# Designing a Minibinder for an Electron Transfer Flavoprotein Domain

The target was the electron transfer flavoprotein alpha subunit C-terminal domain-containing protein from Actinomyces.

Target sequence: MAAEPLDVPVSAEAAAVRLVLREATSVASGPALTEARTVVVGGRGVDGDFDLVRSLAEPLDAAVGATRVACDEGWIERSAQIGQTGETISPRLYIGLGVSGAVHHTSGIQGAGTVVAICDDSEAPIFEMADFGVVGDVTEVVPQLVEELAKLRG

Starting binder sequence: SPEEMRRISLALATLYAAVIIDAVLQGRPRSAIEQIKRSARRGKAFIRRRPEKAEAYMERVREEARRQ

Structure prediction before any mutation:
Amino acid sequence: MAAEPLDVPVSAEAAAVRLVLREATSVASGPALTEARTVVVGGRGVDGDFDLVRSLAEPLDAAVGATRVACDEGWIERSAQIGQTGETISPRLYIGLGVSGAVHHTSGIQGAGTVVAICDDSEAPIFEMADFGVVGDVTEVVPQLVEELAKLRG
Amino acid sequence: SPEEMRRISLALATLYAAVIIDAVLQGRPRSAIEQIKRSARRGKAFIRRRPEKAEAYMERVREEARRQ
Repeated sequence: MAAEPLDVPVSAEAAAVRLVLREATSVASGPALTEARTVVVGGRGVDGDFDLVRSLAEPLDAAVGATRVACDEGWIERSAQIGQTGETISPRLYIGLGVSGAVHHTSGIQGAGTVVAICDDSEAPIFEMADFGVVGDVTEVVPQLVEELAKLRG
Repeated sequence: SPEEMRRISLALATLYAAVIIDAVLQGRPRSAIEQIKRSARRGKAFIRRRPEKAEAYMERVREEARRQ
């Protein structure tokens, strides 16, 4: 029943070290982006909502990736960037959320087995490489997609 | 109404996306994926590749990859 310090188990420095290690572990706890079989990628069209991206990625045990623009905006860490100046990936499944398909980005995904793209611009270049494209708002599509996948996998 | 039709078409496209994703996750062969795509002919949310435009785009993608 002994009360323990709620915010500082030993000292502020000890708590800070534990937090850094936990964050590093959390970042590394999912599959590495370059080794993942499934990758869910957020682009400009997610408008900063990477919680939406993760809401799809987590039930799929997918790694989360991003376009350069998403990283430049500060929405996600640079280590998630895919494309010419980021990582090159070869997942079995790539799901793009709000990704238009600038060649700087898609040059890094040519090895993907199946490409699914959701983007609200019917003229987006990514639809020229996608196996299946949905023209729509990610905020409308992703919640339903998560729900439908849960039904199919349940 | 036009808005209701939009929502219905989008919901149908989203369902097909889920079916394709599930099929890939199950390890189904490519032919099964292509069959699902053929069944998904409805709705404005479905984009069919145009071979010449797709090839031009993919050439640009390959060229960008070589600029490393």

All structures and outcomes below came from computational prediction rather than measurement, and real binding may differ.

## The surface around target Phe132

Following A17R and I21T in the binder's first helix, the complex showed greatly impaired predicted binding. Ala17 had rested against target Phe132, and Ile21 among target Leu93, Ile95, Val116, Leu145 and Leu149. The variant could not be placed reliably, so its contacts were unknown. A charged arginine probably suited this nonpolar surface poorly, although the changes were not separated. The starting sequence remained the working design.

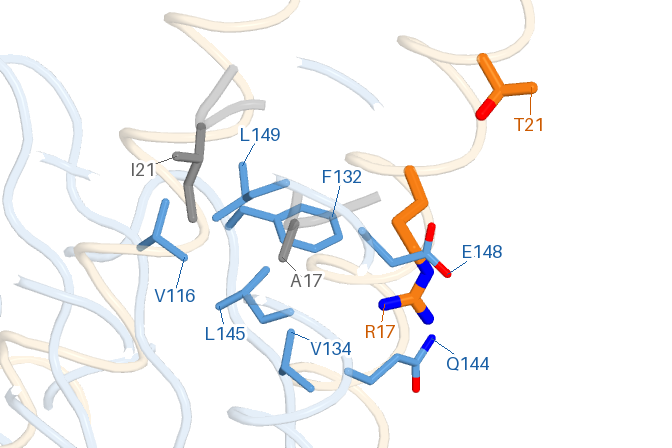
A17R and I21T are overlaid on the earlier pose near target Val116, Phe132 and Leu145, with old side chains gray, new ones orange and target residues blue. The close-ups each come from a single predicted structure, whose polar contacts are dashed; the text goes by what most predictions agree on, which may be fewer bonds.

The next design examined K44L and R49F in the second helix, and predicted binding was enhanced. Neither lysine nor leucine at position 44 touched the target consistently. Arg49 had hydrogen-bonded to the backbone of target Met129 and Ala130, whereas Phe49 lay against target Phe132. Binder Phe46 also gained a backbone hydrogen bond with target Val135. Aromatic packing was a plausible cause, but the credit belonged to the pair, and both changes entered the working design.

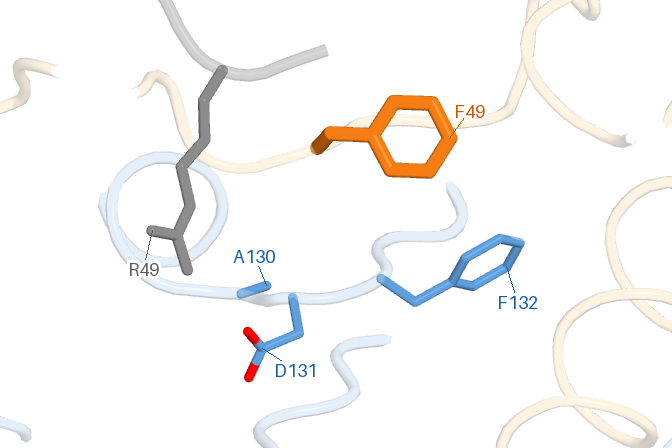
R49F is shown beside target Ala130, Asp131 and Phe132, with the old binder overlaid on the new pose.

For modelled binding, R50K was inconsequential. In the loop after the second helix, Lys50 reproduced the arginine's packing against target Met129 and Ala130, its backbone hydrogen bond with Ala130 and its salt bridge with Asp131. Either long, positive side chain apparently served, and Arg50 was retained.

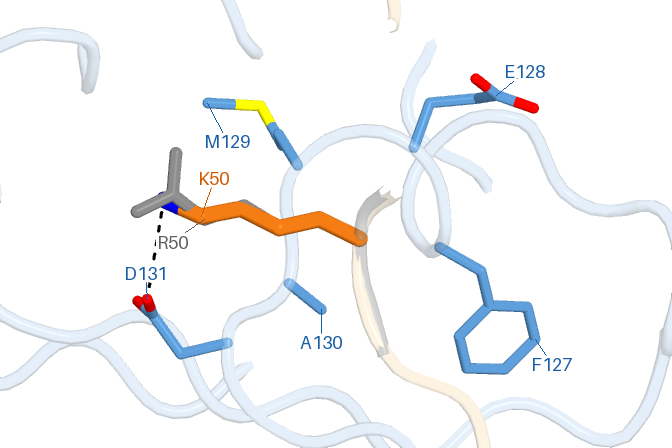
R50K is shown beside the target segment from Phe127 to Asp131.

Together, R6H and F49M seemed to hurt predicted binding. In the first helix, His6 lost the salt bridge that arginine had made with target Glu140, while Met49 still touched target Phe132. Histidine is shorter and mostly uncharged, and methionine lacks an aromatic ring, so either could have contributed. Neither was kept.

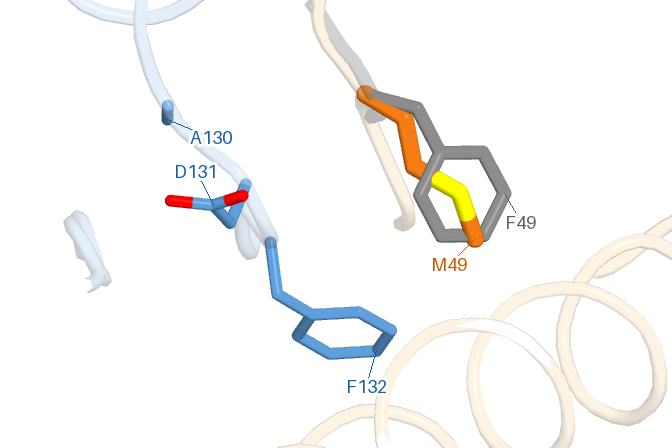
F49M is shown near target Ala130, Asp131 and Phe132.

## The target helix and its neighboring strands

Versus the working design, a variant with T14L and V61Q was predicted to bind worse. In the first helix, Leu14 kept threonine's contacts with target Val141 and Gln144 but exchanged Leu145 for Val134. In the third helix, Val61 had touched target Val103, Ser107 and Gln110, whereas Gln61 reached only Gln110. Added bulk at one site or lost nonpolar packing at the other may have loosened the fit, and the pair was dropped.

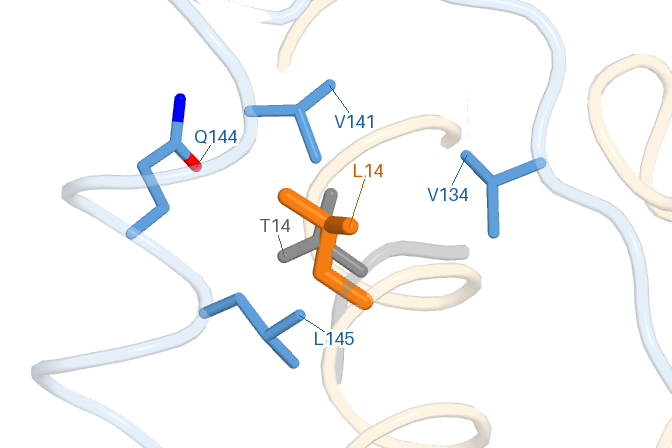
T14L is shown among target Val134, Val141, Gln144 and Leu145.

The change I47V amounted to a neutral step for computed binding. Both side chains at this second-helix position lay against target Phe132, suggesting that isoleucine's extra carbon added little. The working design kept Ile47.

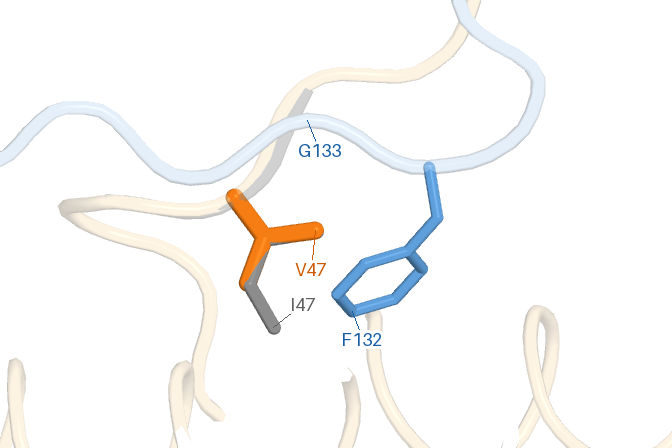
I47V is shown beside target Phe132 and Gly133.

Following A18W and R30K, the complex showed severely impaired binding in the prediction. Ala18, in the first helix, had fitted against target Glu148 and Leu149. Trp18 met Glu148 and Leu152 instead, and binder Ile21 lost contact with target Val116 and Leu149, as though the large ring had wedged the surfaces apart. In the second helix, Lys30 kept arginine's hydrogen bond to the backbone of target Gly113 but lost its salt bridge with Asp131. Either change could have been responsible, and both were discarded.

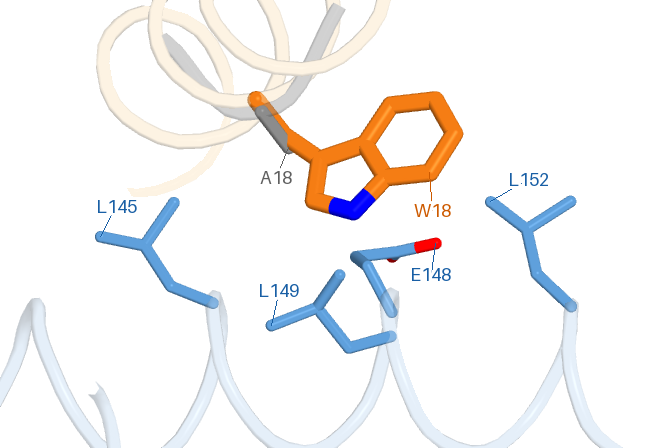
A18W is shown against target Leu145, Glu148, Leu149 and Leu152.

Next, F49L was examined alone, and it diminished predicted binding. Leu49 still touched target Phe132, but nearby binder residues Pro51 and Ala54 came away from target Glu128. A new salt bridge between binder Lys37 and target Asp131 evidently did not compensate. In this pose, the flat ring seemed to offer a fit that hydrophobicity alone could not, and Phe49 stayed.

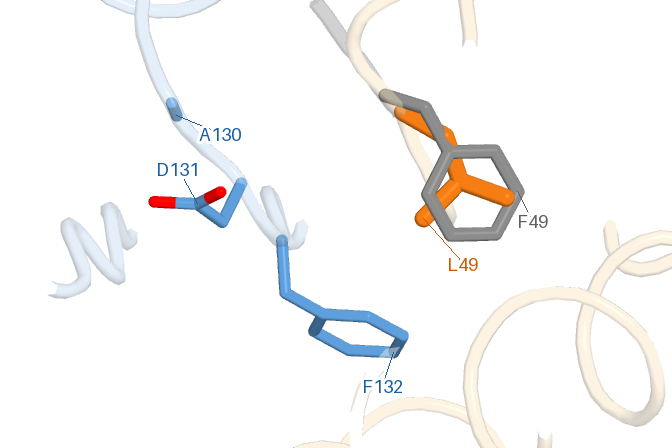
F49L is shown near target Ala130, Asp131 and Phe132.

## The polar edges

For predicted binding, the combination of R6Y and A11N was harmful. Tyr6 replaced the salt bridge to target Glu140 with a hydrogen bond, giving up the attraction between opposite charges. Further along the first helix, Asn11 touched target Gln144 but lacked the hydrogen bond that the backbone of Ala11 had made to it. Both losses may have mattered, and the pair was rejected.

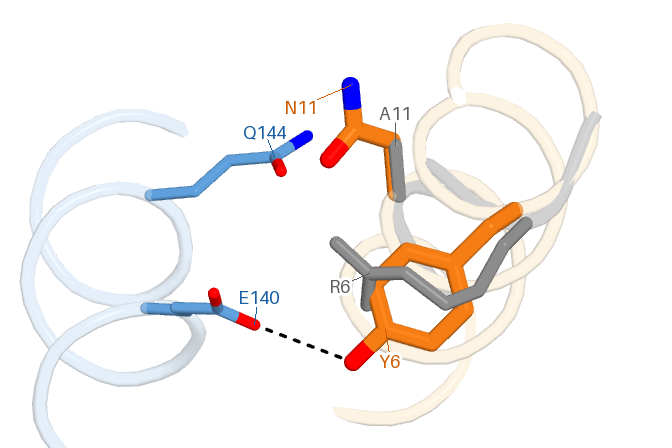
R6Y and A11N are shown with target Glu140 and Gln144.

On its own, R50N appeared to hurt modelled binding. Asn50 preserved the loop's backbone hydrogen bond with target Ala130 and added a bond to the backbone of Glu128, but the salt bridge with Asp131 disappeared. Since lysine had been tolerated, positive charge and reach were probably what this pose required. Arg50 again remained.

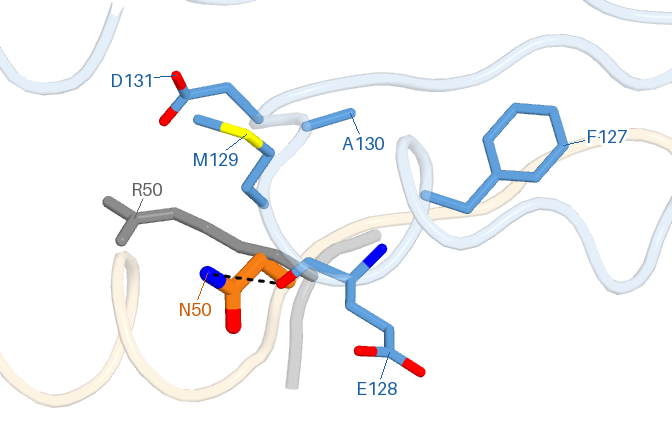
R50N is shown alongside target Glu128, Met129, Ala130 and Asp131.

Compared with the working design, the A11V variant was expected to bind worse. Like asparagine, valine touched target Gln144 without preserving alanine's backbone hydrogen bond. Farther away, binder Tyr57 lost its contacts with target Gly101 and Val103. A larger side chain may have prevented the first helix from approaching closely, so Ala11 was retained.

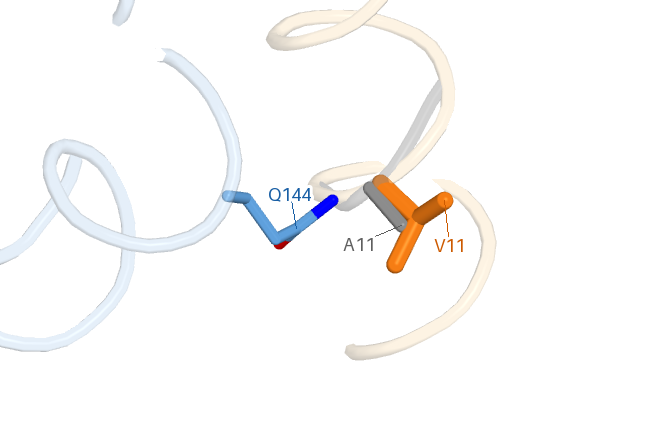
A11V is shown next to target Gln144.

## The hydrophobic groove and its rim

The pair A17I and D22L represented a large downgrade in predicted binding. Ala17 had touched only target Phe132, whereas Ile17 also reached Ile118, Val134 and Leu145. Leu22 extended aspartate's contact with target Leu152 to Leu149 and Arg153. However, binder Ala11, Leu15 and Ile21 lost their respective contacts with target Gln144, Glu148 and Val116. Isoleucine branches close to the backbone and may have unseated the first helix, although this design did not isolate it. Neither change was kept.

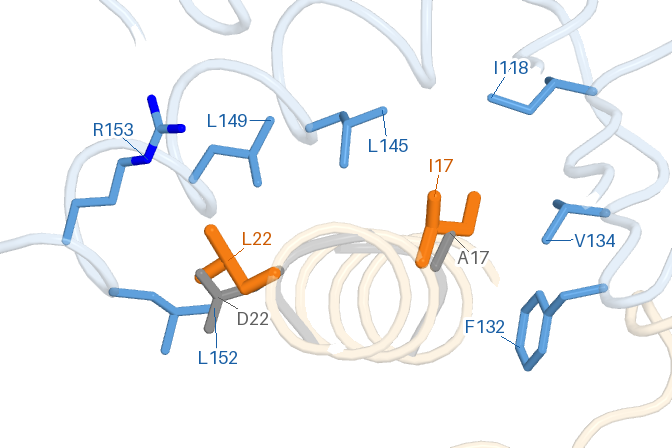
A17I and D22L are shown with target Ile118, Phe132, Leu145, Leu149 and Leu152.

When L15N and A17L were examined, computed binding was essentially unaffected. Asn15 maintained leucine's contact with target Glu148, and Leu17 reached beyond target Phe132 to Val116, Ile118, Val134 and Leu145. Position 17 thus appeared able to hold a larger nonpolar residue of suitable shape. The added contacts brought no net benefit in this pair, and the working design stood.

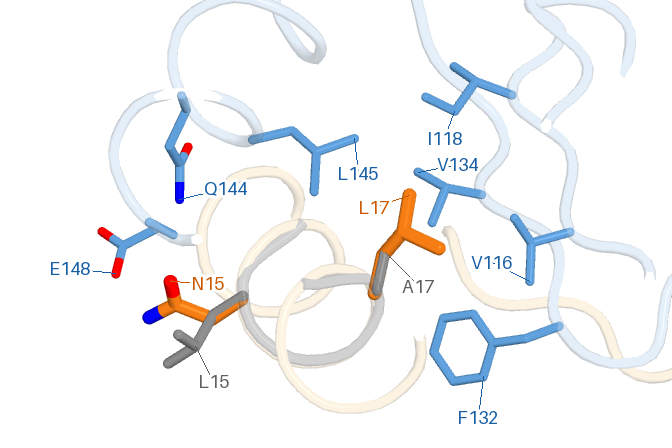
L15N and A17L are shown with target Val116, Ile118, Phe132, Leu145 and Glu148.

For binding to the target, R30Q was predicted to be harmful. Arg30 had linked the second helix to the backbone of target Gly113 and the carboxylate of Asp131, whereas Gln30 made no lasting contact. The shorter, neutral side chain presumably could not bridge these partners, and arginine was kept.

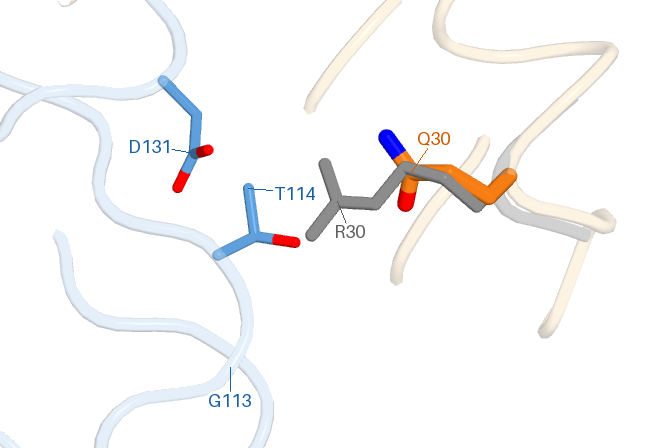
R30Q is shown near target Gly113, Thr114 and Asp131.

Taken alone, I21T seemed to help predicted binding. Ile21 had contacted target Ile95, Val116, Leu145 and Leu149. Thr21 instead met target Leu60, Leu93 and Leu149, and the binder shifted its pose. Binder Arg30 gained a hydrogen bond to target Thr114, while binder Ala11 and Phe46 lost their backbone hydrogen bonds to the target. The smaller side chain may have let the helix settle differently, though the contacts did not fully explain the gain. I21T joined the working design. The result also pointed to Arg17 as the likelier problem in the first design, although the surrounding sequence had since changed.

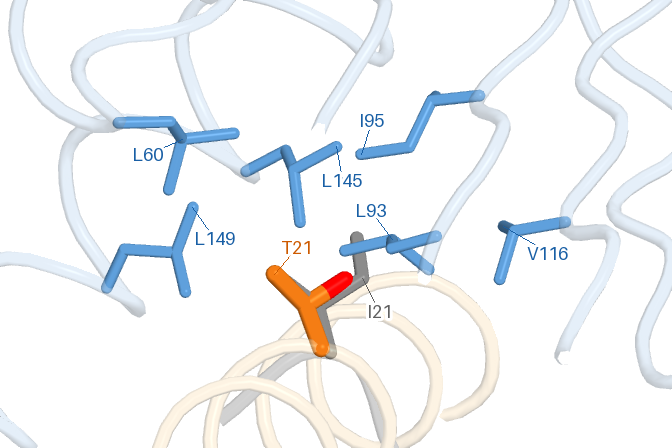
I21T is shown among target Leu60, Leu93, Ile95, Val116, Leu145 and Leu149.

Versus this new working design, a variant with A17L and D22L was predicted to bind about equally well. Leu17 added target Val116, Ile118 and Leu145 to the Phe132 contact. Leu22 rested against target Leu149, Leu152 and Arg153, which aspartate had only grazed, while binder Arg30 lost its bond to target Thr114. The pair was not adopted, but its tolerance suggested that Ile17, more than Leu22, lay behind the large loss when those two were combined.

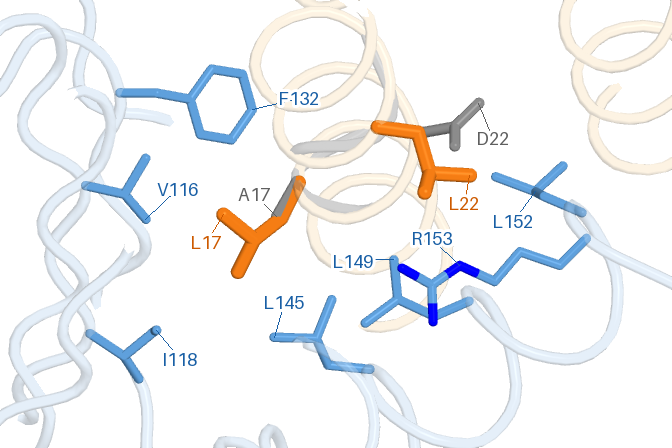
A17L and D22L are shown near target Val116, Phe132, Leu149 and Leu152, with the old binder overlaid on the new pose.

## The interface as a whole

The best design carried I21T, K44L and R49F, and was predicted to bind far better than the starting sequence, with a confidently modelled interface.

Final binder sequence: SPEEMRRISLALATLYAAVITDAVLQGRPRSAIEQIKRSARRGLAFIRFRPEKAEAYMERVREEARRQ

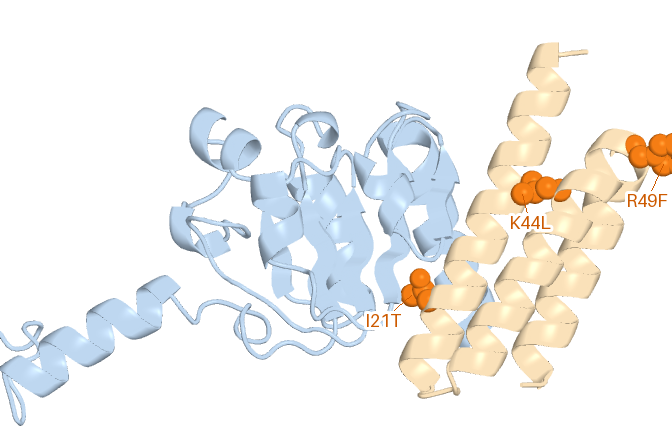
The final complex is shown with the target pale blue, the binder pale orange and the side chains changed by I21T, K44L and R49F as orange spheres.

The predictions favored a largely nonpolar face on the binder's first helix. Leu10 and Thr14 lay against target Val141, while binder Tyr16, Ala17 and Ile20, joined by Ala40 from the second helix, surrounded target Phe132. Compact residues suited this face: threonine was preferred to isoleucine at position 21, and alanine served at 11, 17 and 18, with leucine tolerated at 17. At the edges, the predictions favored long, positive side chains, with binder Arg6 paired to target Glu140 and binder Arg30 to target Asp131.

Before the pose shifted, phenylalanine at binder position 49 and a positive residue at 50 were also favored. Neither was among the final contacts, in which the third helix instead presented Arg62 to target Glu148 and Arg66 to target Leu152, so those preferences may depend on the pose.

The predictions argued against giving up the arginine salt bridges or enlarging Ala11. With less certainty, because the changes came in pairs, they also disfavored arginine or isoleucine at binder position 17, tryptophan at 18, and Leu14 combined with Gln61. Additional hydrophobic contact did not by itself improve predicted binding, which appeared to depend more on side chains that let the whole helix fit.